# Shaping a nanobody against a polyketide cyclase

The target is a polyketide cyclase from Actinomycetota.

Target sequence: MGTVRRFGFIECDADTVWAFVGAPERLHEWFPITSCRVEGNKRWIVLAAGITFEEDIVTLDHDLRRFQYKIVNNPLITFHLGTVDVIPDGPNRCLLMYSTDMEPEVLALPIGGAAGVGIAKVKEMFDRK

Starting nanobody, numbered sequentially along its chain: EVQLVESGGGLVQPGGSLTLSCAASGFIFSINDMAWYRQAPGKKRELVAGVFSDGTTVYMDSVKGRFTISRDNAKNSVYLQMNSLRAEDTAVYYCAASDIDSGGKSTVYWGQGTLVTVSS

Structure prediction before any mutation:
């Protein structure tokens, strides 16, 4: 089991940040993927090389500001759980956390790198100037 | 219909080599992710090696450096070269593939398996 976590403080209120990162269909606007599509509780993402993953949306909790998803029906991925949290830190700042638990564990590290890039993008988009 | 047919299993001595083949039909092979699994008696089926449609490979730690997965899109085939075989590699080896239909539903297909026995 591989596990990685990335995080960053965003100089913006939690609700504003959550309205963006808590919209599963908007992942390609901040995470380094080509595209994504959501239909019901399913999401499909396309990577730069054309690899496609089907995902189940497992948790979308607007009170907790938590989103969780799983890659499903791929023979190379035996376990996956992605978790995005937005945690308030006063009225004008929040903590954005992105974690991945994965088997085979070698796949967790590239996702951690991508999550770091994504968090940096959210910070660029939302930090007060 | 999707079909996956494994071949190349057999009896081999420790330290020996085998090449497994999986011939695939019924889907567009070049866009699918492919894997080899194995199941030893009394054990759960486990991932051995995989290759994504872009050629990126993944290996279990126990086989890394000894096994090589490859794909030949022109022959609709995936191969597992197994070197430096050990008694613990004895298992039925299965080919697996994912296929995504026009509605986006992913399905994993399995072959019938090929037996590898490593014994002195």
């Amino acid at each position: 089991m591989g596990t990685v976590r990335r995080f960053g403080f965003i100089e913006c209120d939690a609700d504003t940040v959550w309205a963006f990162v808590g919209a599963p269909e908007r992942l390609h606007e901040w995470f380094p993927i080509t595209s994504c599509r959501v239909e019901g509780n399913k999401r499909w993402i396309v990577l730069a090389a054309g690899i496609t993953f089907e995902e189940d949306i497992v948790t979308l909790d607007h009170d907790l500001r938590r989103f969780q998803y799983k890659i499903v029906n791929n023979p190379l991925i035996t376990f996956h759980l992605g978790t995005v949290d937005v945690i308030p830190d006063g009225p004008n700042r929040c903590l954005l956390m992105y974690s991945t638990d994965m088997e085979p564990e070698v796949l967790a590290l590239p996702i951690g790198g991508a999550a770091g890039v994504g968090i940096a993008k959210v910070k660029e988009m939302f930090d007060r100037k | 219909e999707v079909q996956l047919v494994e071949s190349g299993g057999g009896l081999v001595q420790p330290g020996g080599s085998l090449t497994l083949s999986c011939a695939a039909s019924g889907f567009i092979f070049s866009i699918n992710d492919m894997a080899w699994y194995r199941q030893a008696p009394g054990k759960k089926r486990e991932l051995v090696a995989g290759v994504f449609s872009d050629g990126t490979t993944v290996y279990m730690d126990s086989v890394k450096g000894r096994f090589t997965i490859s794909r030949d899109n022109a022959k609709n085939s995936v191969y597992l070269q197994m070197n430096s075989l050990r008694a613990e590699d004895t298992a039925v080896y299965y080919c697996a593939a994912s296929d995504i239909d026009s509605g986006g539903k992913s399905t994993v297909y399995w072959g019938q398996g090929t037996l590898v026995t490593v014994s002195s």

All structures and outcomes here are computed predictions, plausible but untested by experiment.

## CDR3 and the neighboring CDR2

The first candidate carries S98L in the binder's CDR3, a swap computed to be strongly unfavorable. S98 rests against target P75, and with leucine the nanobody can no longer be placed reliably. A branched side chain probably needs more room than this spot offers. The starting design remains the running best.

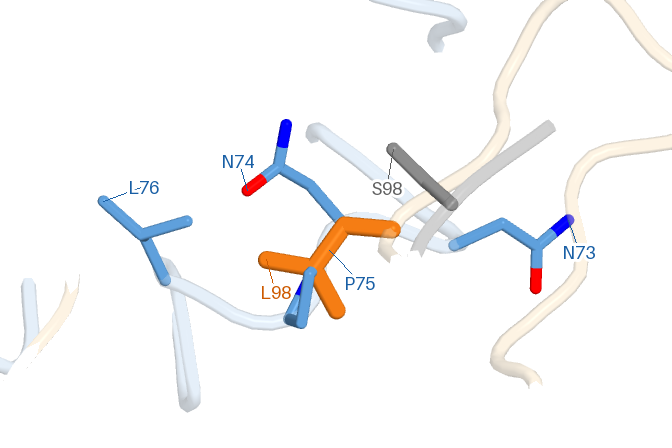
S98L is laid onto the earlier design's pose near target N73, N74, P75 and L76, with the old side chain gray, the new one orange and target residues blue. Only one of the repeated predictions is pictured each time, with dashes for its possible hydrogen bonds; only those that persist from model to model count as bonds in the text.

Farther along CDR3, G103Y is computed to be favorable. Glycine only grazes target W44, whereas Y103 makes a backbone hydrogen bond to target R37. Elsewhere, binder D33 gains contact with target P75, while binder S106 loses its side-chain hydrogen bond and packing with target E54. Since the new bond uses the backbone, tyrosine may help by restricting the loop's shape. This candidate becomes the running best.

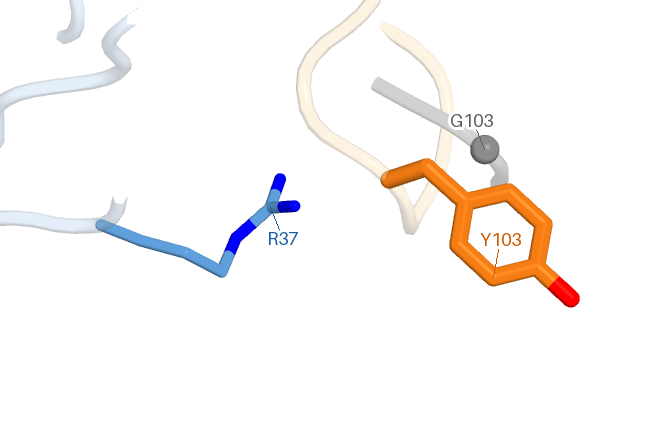
G103Y is shown with target R37.

Next door, G104V is computed to be highly unfavorable and is dropped. The backbone of G104 hydrogen-bonds to target W44, but the valine candidate has no dependable docked arrangement. Glycine allows backbone angles that valine resists, and the loop may need them here.

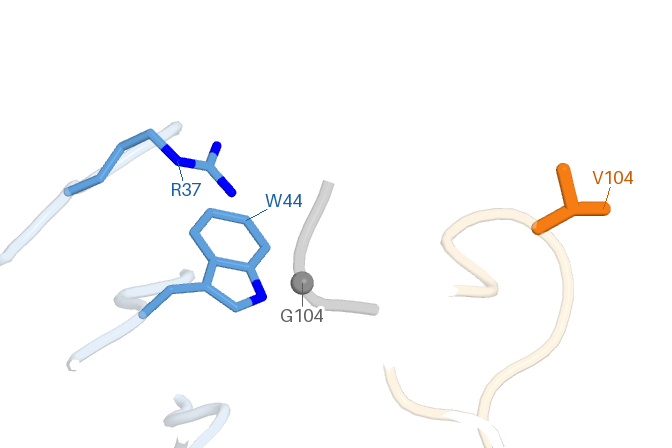
G104V is overlaid on the earlier design's pose beside target R37 and W44.

In the binder's CDR2, G50M is computed to be very unfavorable. Glycine makes only marginal contact with target L76, and methionine leaves the structure of the complex uncertain. What looks like spare room beside the leucine may be too tight for a long side chain, so glycine stays.

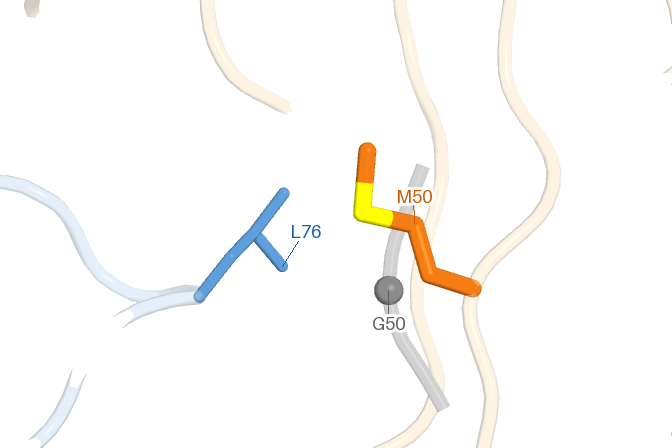
Binder swap G50M appears beside target L76.

The next candidate, V108N in CDR3, is computed to be far less favorable than the running best. Valine lies against the target loop at N73, N74 and P75; with asparagine, no trustworthy placement emerges. The two side chains are similar in size, which suggests that valine's nonpolar surface or branched shape matters.

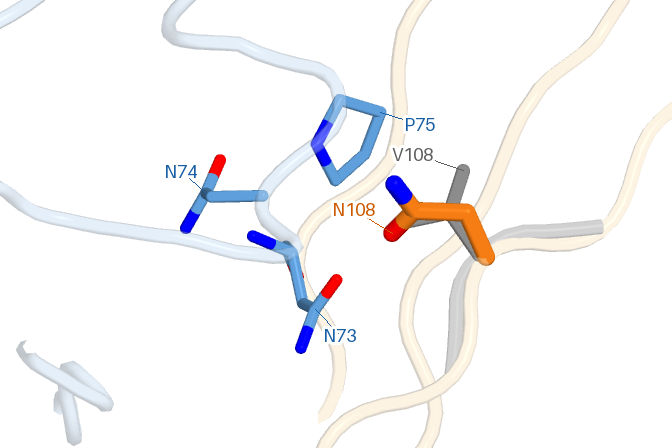
V108N is shown with target N73, N74 and P75.

For V51Y in CDR2, the computed effect is essentially neutral. Both residues merely brush target L76, although binder S106 gains a hydrogen bond to the backbone of target N73. Position 51 seems to contribute little directly to the interface, and the running best keeps valine.

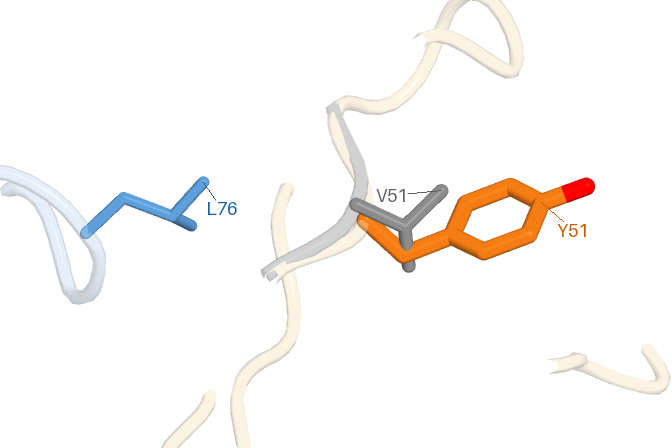
V51Y is drawn next to target L76.

Also in CDR2, S53T is computed to be strongly unfavorable and is not kept. Serine scarcely reaches target I51, yet with threonine the binding mode becomes uncertain. So light a contact does not explain the penalty, though the added methyl group might disturb the loop.

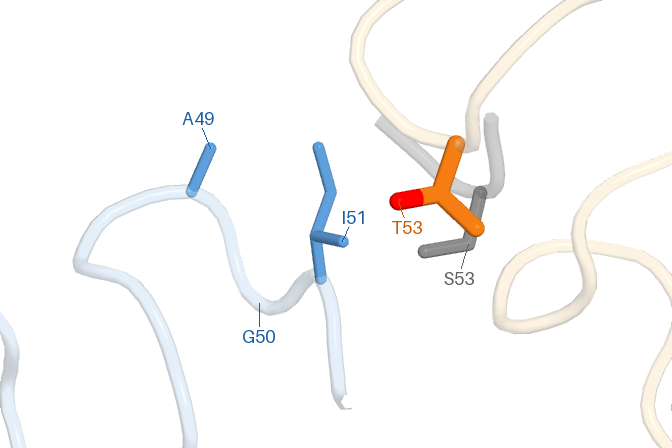
S53T appears with target A49, G50 and I51.

At the adjacent binder position, F52I is computed to be very unfavorable. Phenylalanine spans a hydrophobic patch formed by target I51, F53, L76 and L107, while the isoleucine candidate cannot be positioned with confidence. Isoleucine is hydrophobic too, but probably lacks the reach and flat face of the ring. F52 stays.

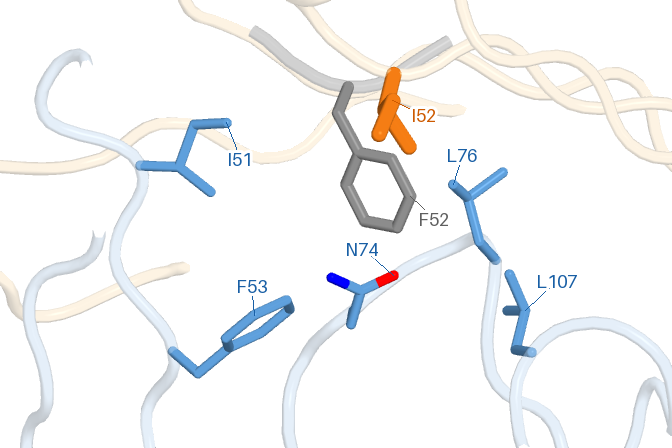
F52I is shown among target I51, F53, N74, L76 and L107.

## CDR3 along the target's strands and proline loop

The swap S106N is computed to be highly unfavorable. In the running best, S106 touches target N73 and makes a backbone hydrogen bond to target E54. Asparagine keeps these, and adds packing against E54 and hydrogen bonding to N73. The contacts do not account for the outcome, a reminder that more interactions need not mean a better design. Serine is retained.

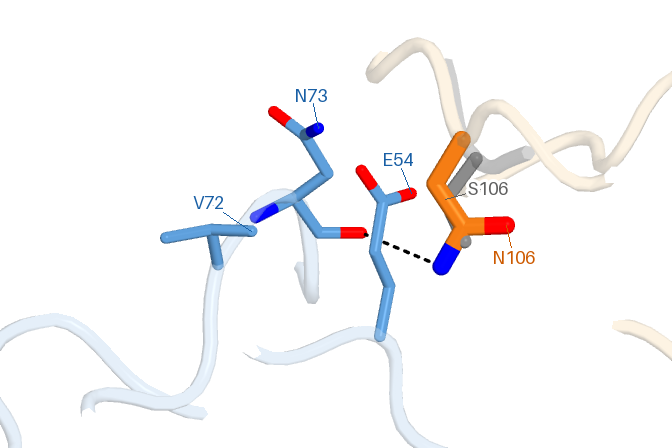
S106N is drawn with target E54, V72 and N73.

With V108Y, the candidate is computed to be much less favorable than the running best. Valine's fit against target N73, N74 and P75 gives way to an unresolved complex. Taken with V108N, this suggests a site suited to a compact nonpolar group, with asparagine too polar and tyrosine too large.

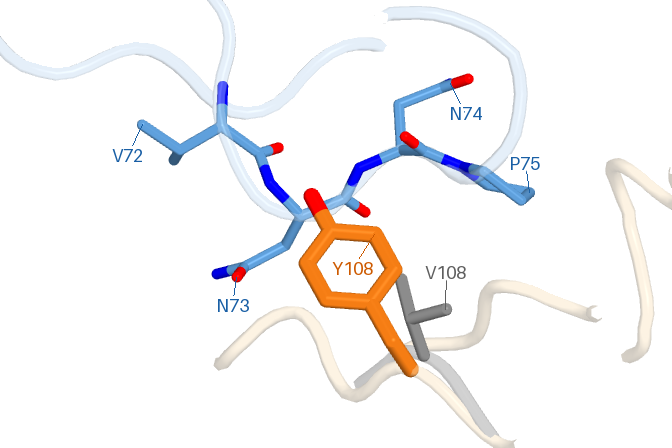
V108Y is laid onto the earlier design's pose near target V72, N73, N74 and P75.

Within the same loop, K105R is computed to be favorable. Lysine and arginine alike only skim target W44 and E54, so the contacts leave the gain unexplained. Arginine's broad, positively charged end could suit these aromatic and acidic neighbors, but that is conjecture. The running best now carries G103Y+K105R.

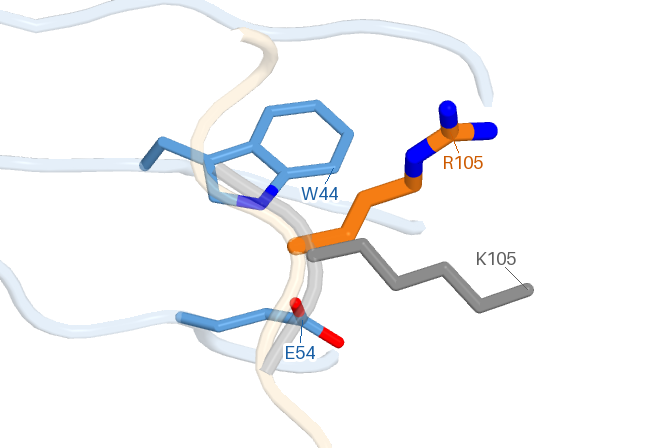
K105R appears beside target W44 and E54.

Back at binder position 98, S98Q is computed to be unfavorable, and serine stays. Glutamine preserves the contact with target P75 and adds a hydrogen bond to the backbone of target N73. Both larger residues tried here fall short, which points to limited space. Glutamine's flexibility and new bond may explain why it costs less than leucine.

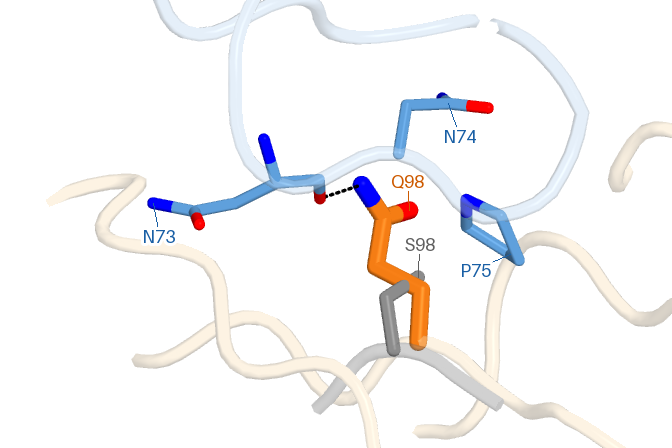
S98Q is shown with target N73, N74 and P75.

## The hydrophobic center and its rim

In CDR1, D33V is computed to be favorable. Aspartate hydrogen-bonds to target N74 and lies against target P75 and L76; valine gives up the bond but keeps the packing. A likely benefit is that a charge no longer has to shed water beside nonpolar residues.

The surroundings shift as well. Binder N32 gains a hydrogen bond to the backbone of target T52, binder A96 meets target P75, and binder S106 recovers its side-chain bond to target E54. Binder Y37, S98 and V108 lose contact with target T78, P75 and N74, respectively. D33V joins the running best.

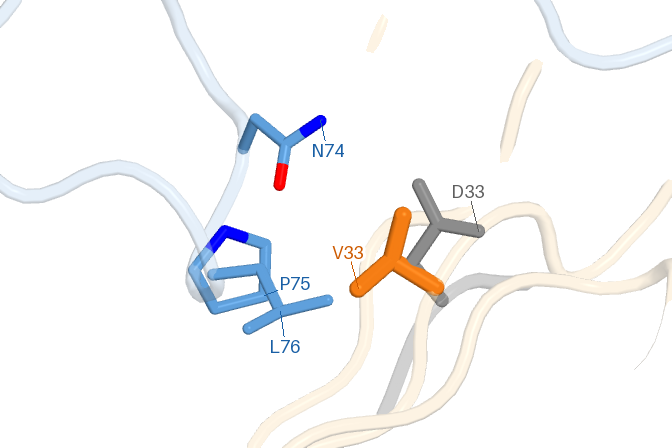
D33V is drawn beside target N74, P75 and L76.

The CDR2 swap V58I is computed to make little difference. Valine contacts target L76, P104 and L107, whereas isoleucine contacts V106 and L107 in the target's helix. Binder I100 also picks up target T52, while binder A35 loses target P75. These exchanges appear to cancel, and valine is kept.

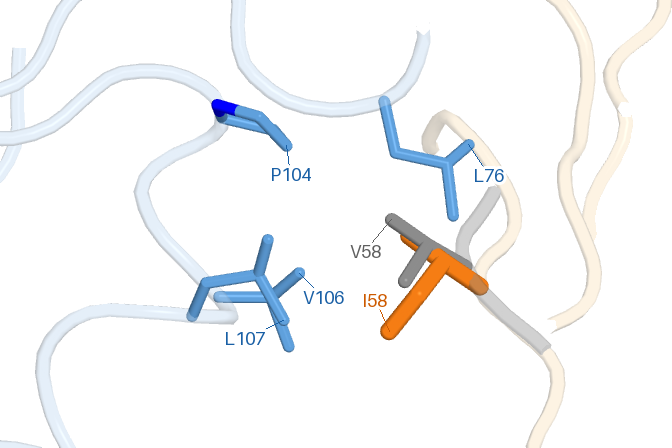
V58I appears with target L76, P104, V106 and L107.

In CDR3, R105Y is computed to be roughly neutral. Tyrosine settles against target W44, which arginine hardly touches. Again binder I100 gains target T52 and binder A35 loses target P75. Aromatic packing may replace whatever arginine provides, but it brings no clear advantage, so R105 remains.

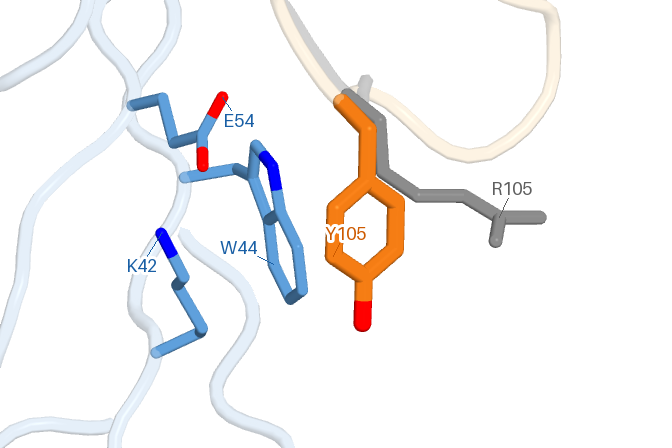
R105Y is shown near target K42, W44 and E54.

A candidate with F52L in CDR2 is computed to be strongly unfavorable. Leucine holds on to target L76 but loses I51, F53 and L107, and renewed contact between binder S98 and target P75 does not compensate. As with isoleucine, a smaller aliphatic group seems unable to cover the patch. The running best keeps its ring.

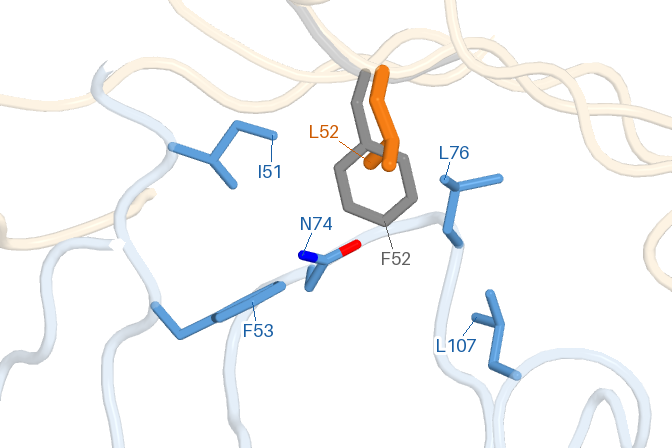
F52L is drawn among target I51, F53, N74, L76 and L107.

For A35Y in CDR1, the computed effect is very unfavorable. Alanine's methyl group sits against target P75, and with tyrosine no reliable complex is predicted. The ring probably crowds the space that the proline occupies, and the swap is set aside.

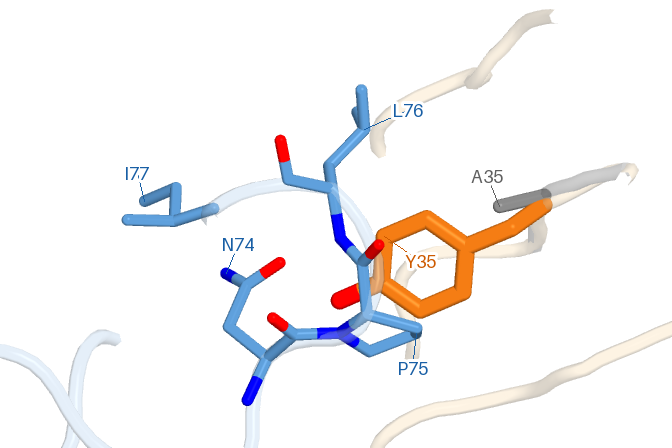
A35Y is overlaid on the earlier design's pose beside target N74, P75, L76 and I77.

## The whole interface

The best design overall carries D33V+G103Y+K105R and is computed to be far more favorable than the start, with a confidently predicted interface.

Final sequence: EVQLVESGGGLVQPGGSLTLSCAASGFIFSINVMAWYRQAPGKKRELVAGVFSDGTTVYMDSVKGRFTISRDNAKNSVYLQMNSLRAEDTAVYYCAASDIDSYGRSTVYWGQGTLVTVSS

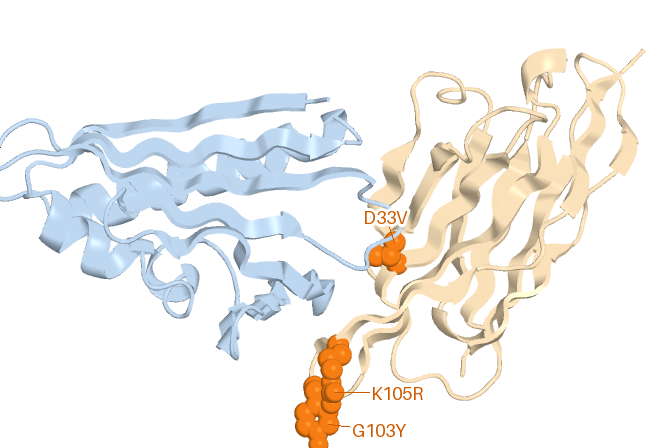
The final complex shows the target in pale blue and the binder in pale orange, with side chains that differ from the start as orange spheres.

The predictions favor a binder that fits closely around target P75 and L76. Compact nonpolar side chains at binder V33, A35, A96 and V108 surround the proline, and binder Y37 hydrogen-bonds to its backbone. The adjoining hydrophobic patch is best served by an aromatic ring at binder F52, with binder L47, V58 and M60 extending the cover to target P104.

Along the target's strands, the predictions favor a CDR3 whose backbone does much of the bonding: Y103 to target R37, G104 to target W44 and S106 to target E54. Tyrosine is preferred to glycine at binder position 103, and either arginine or tyrosine suits 105.

They disfavor added bulk at binder A35, G50, S53, S98, G104 and S106, a smaller aliphatic group at 52, and a polar or oversized residue at 108. An extra hydrogen bond is not enough to justify a swap: beside the target's proline, valine at binder position 33 is predicted to serve better than a hydrogen-bonding aspartate.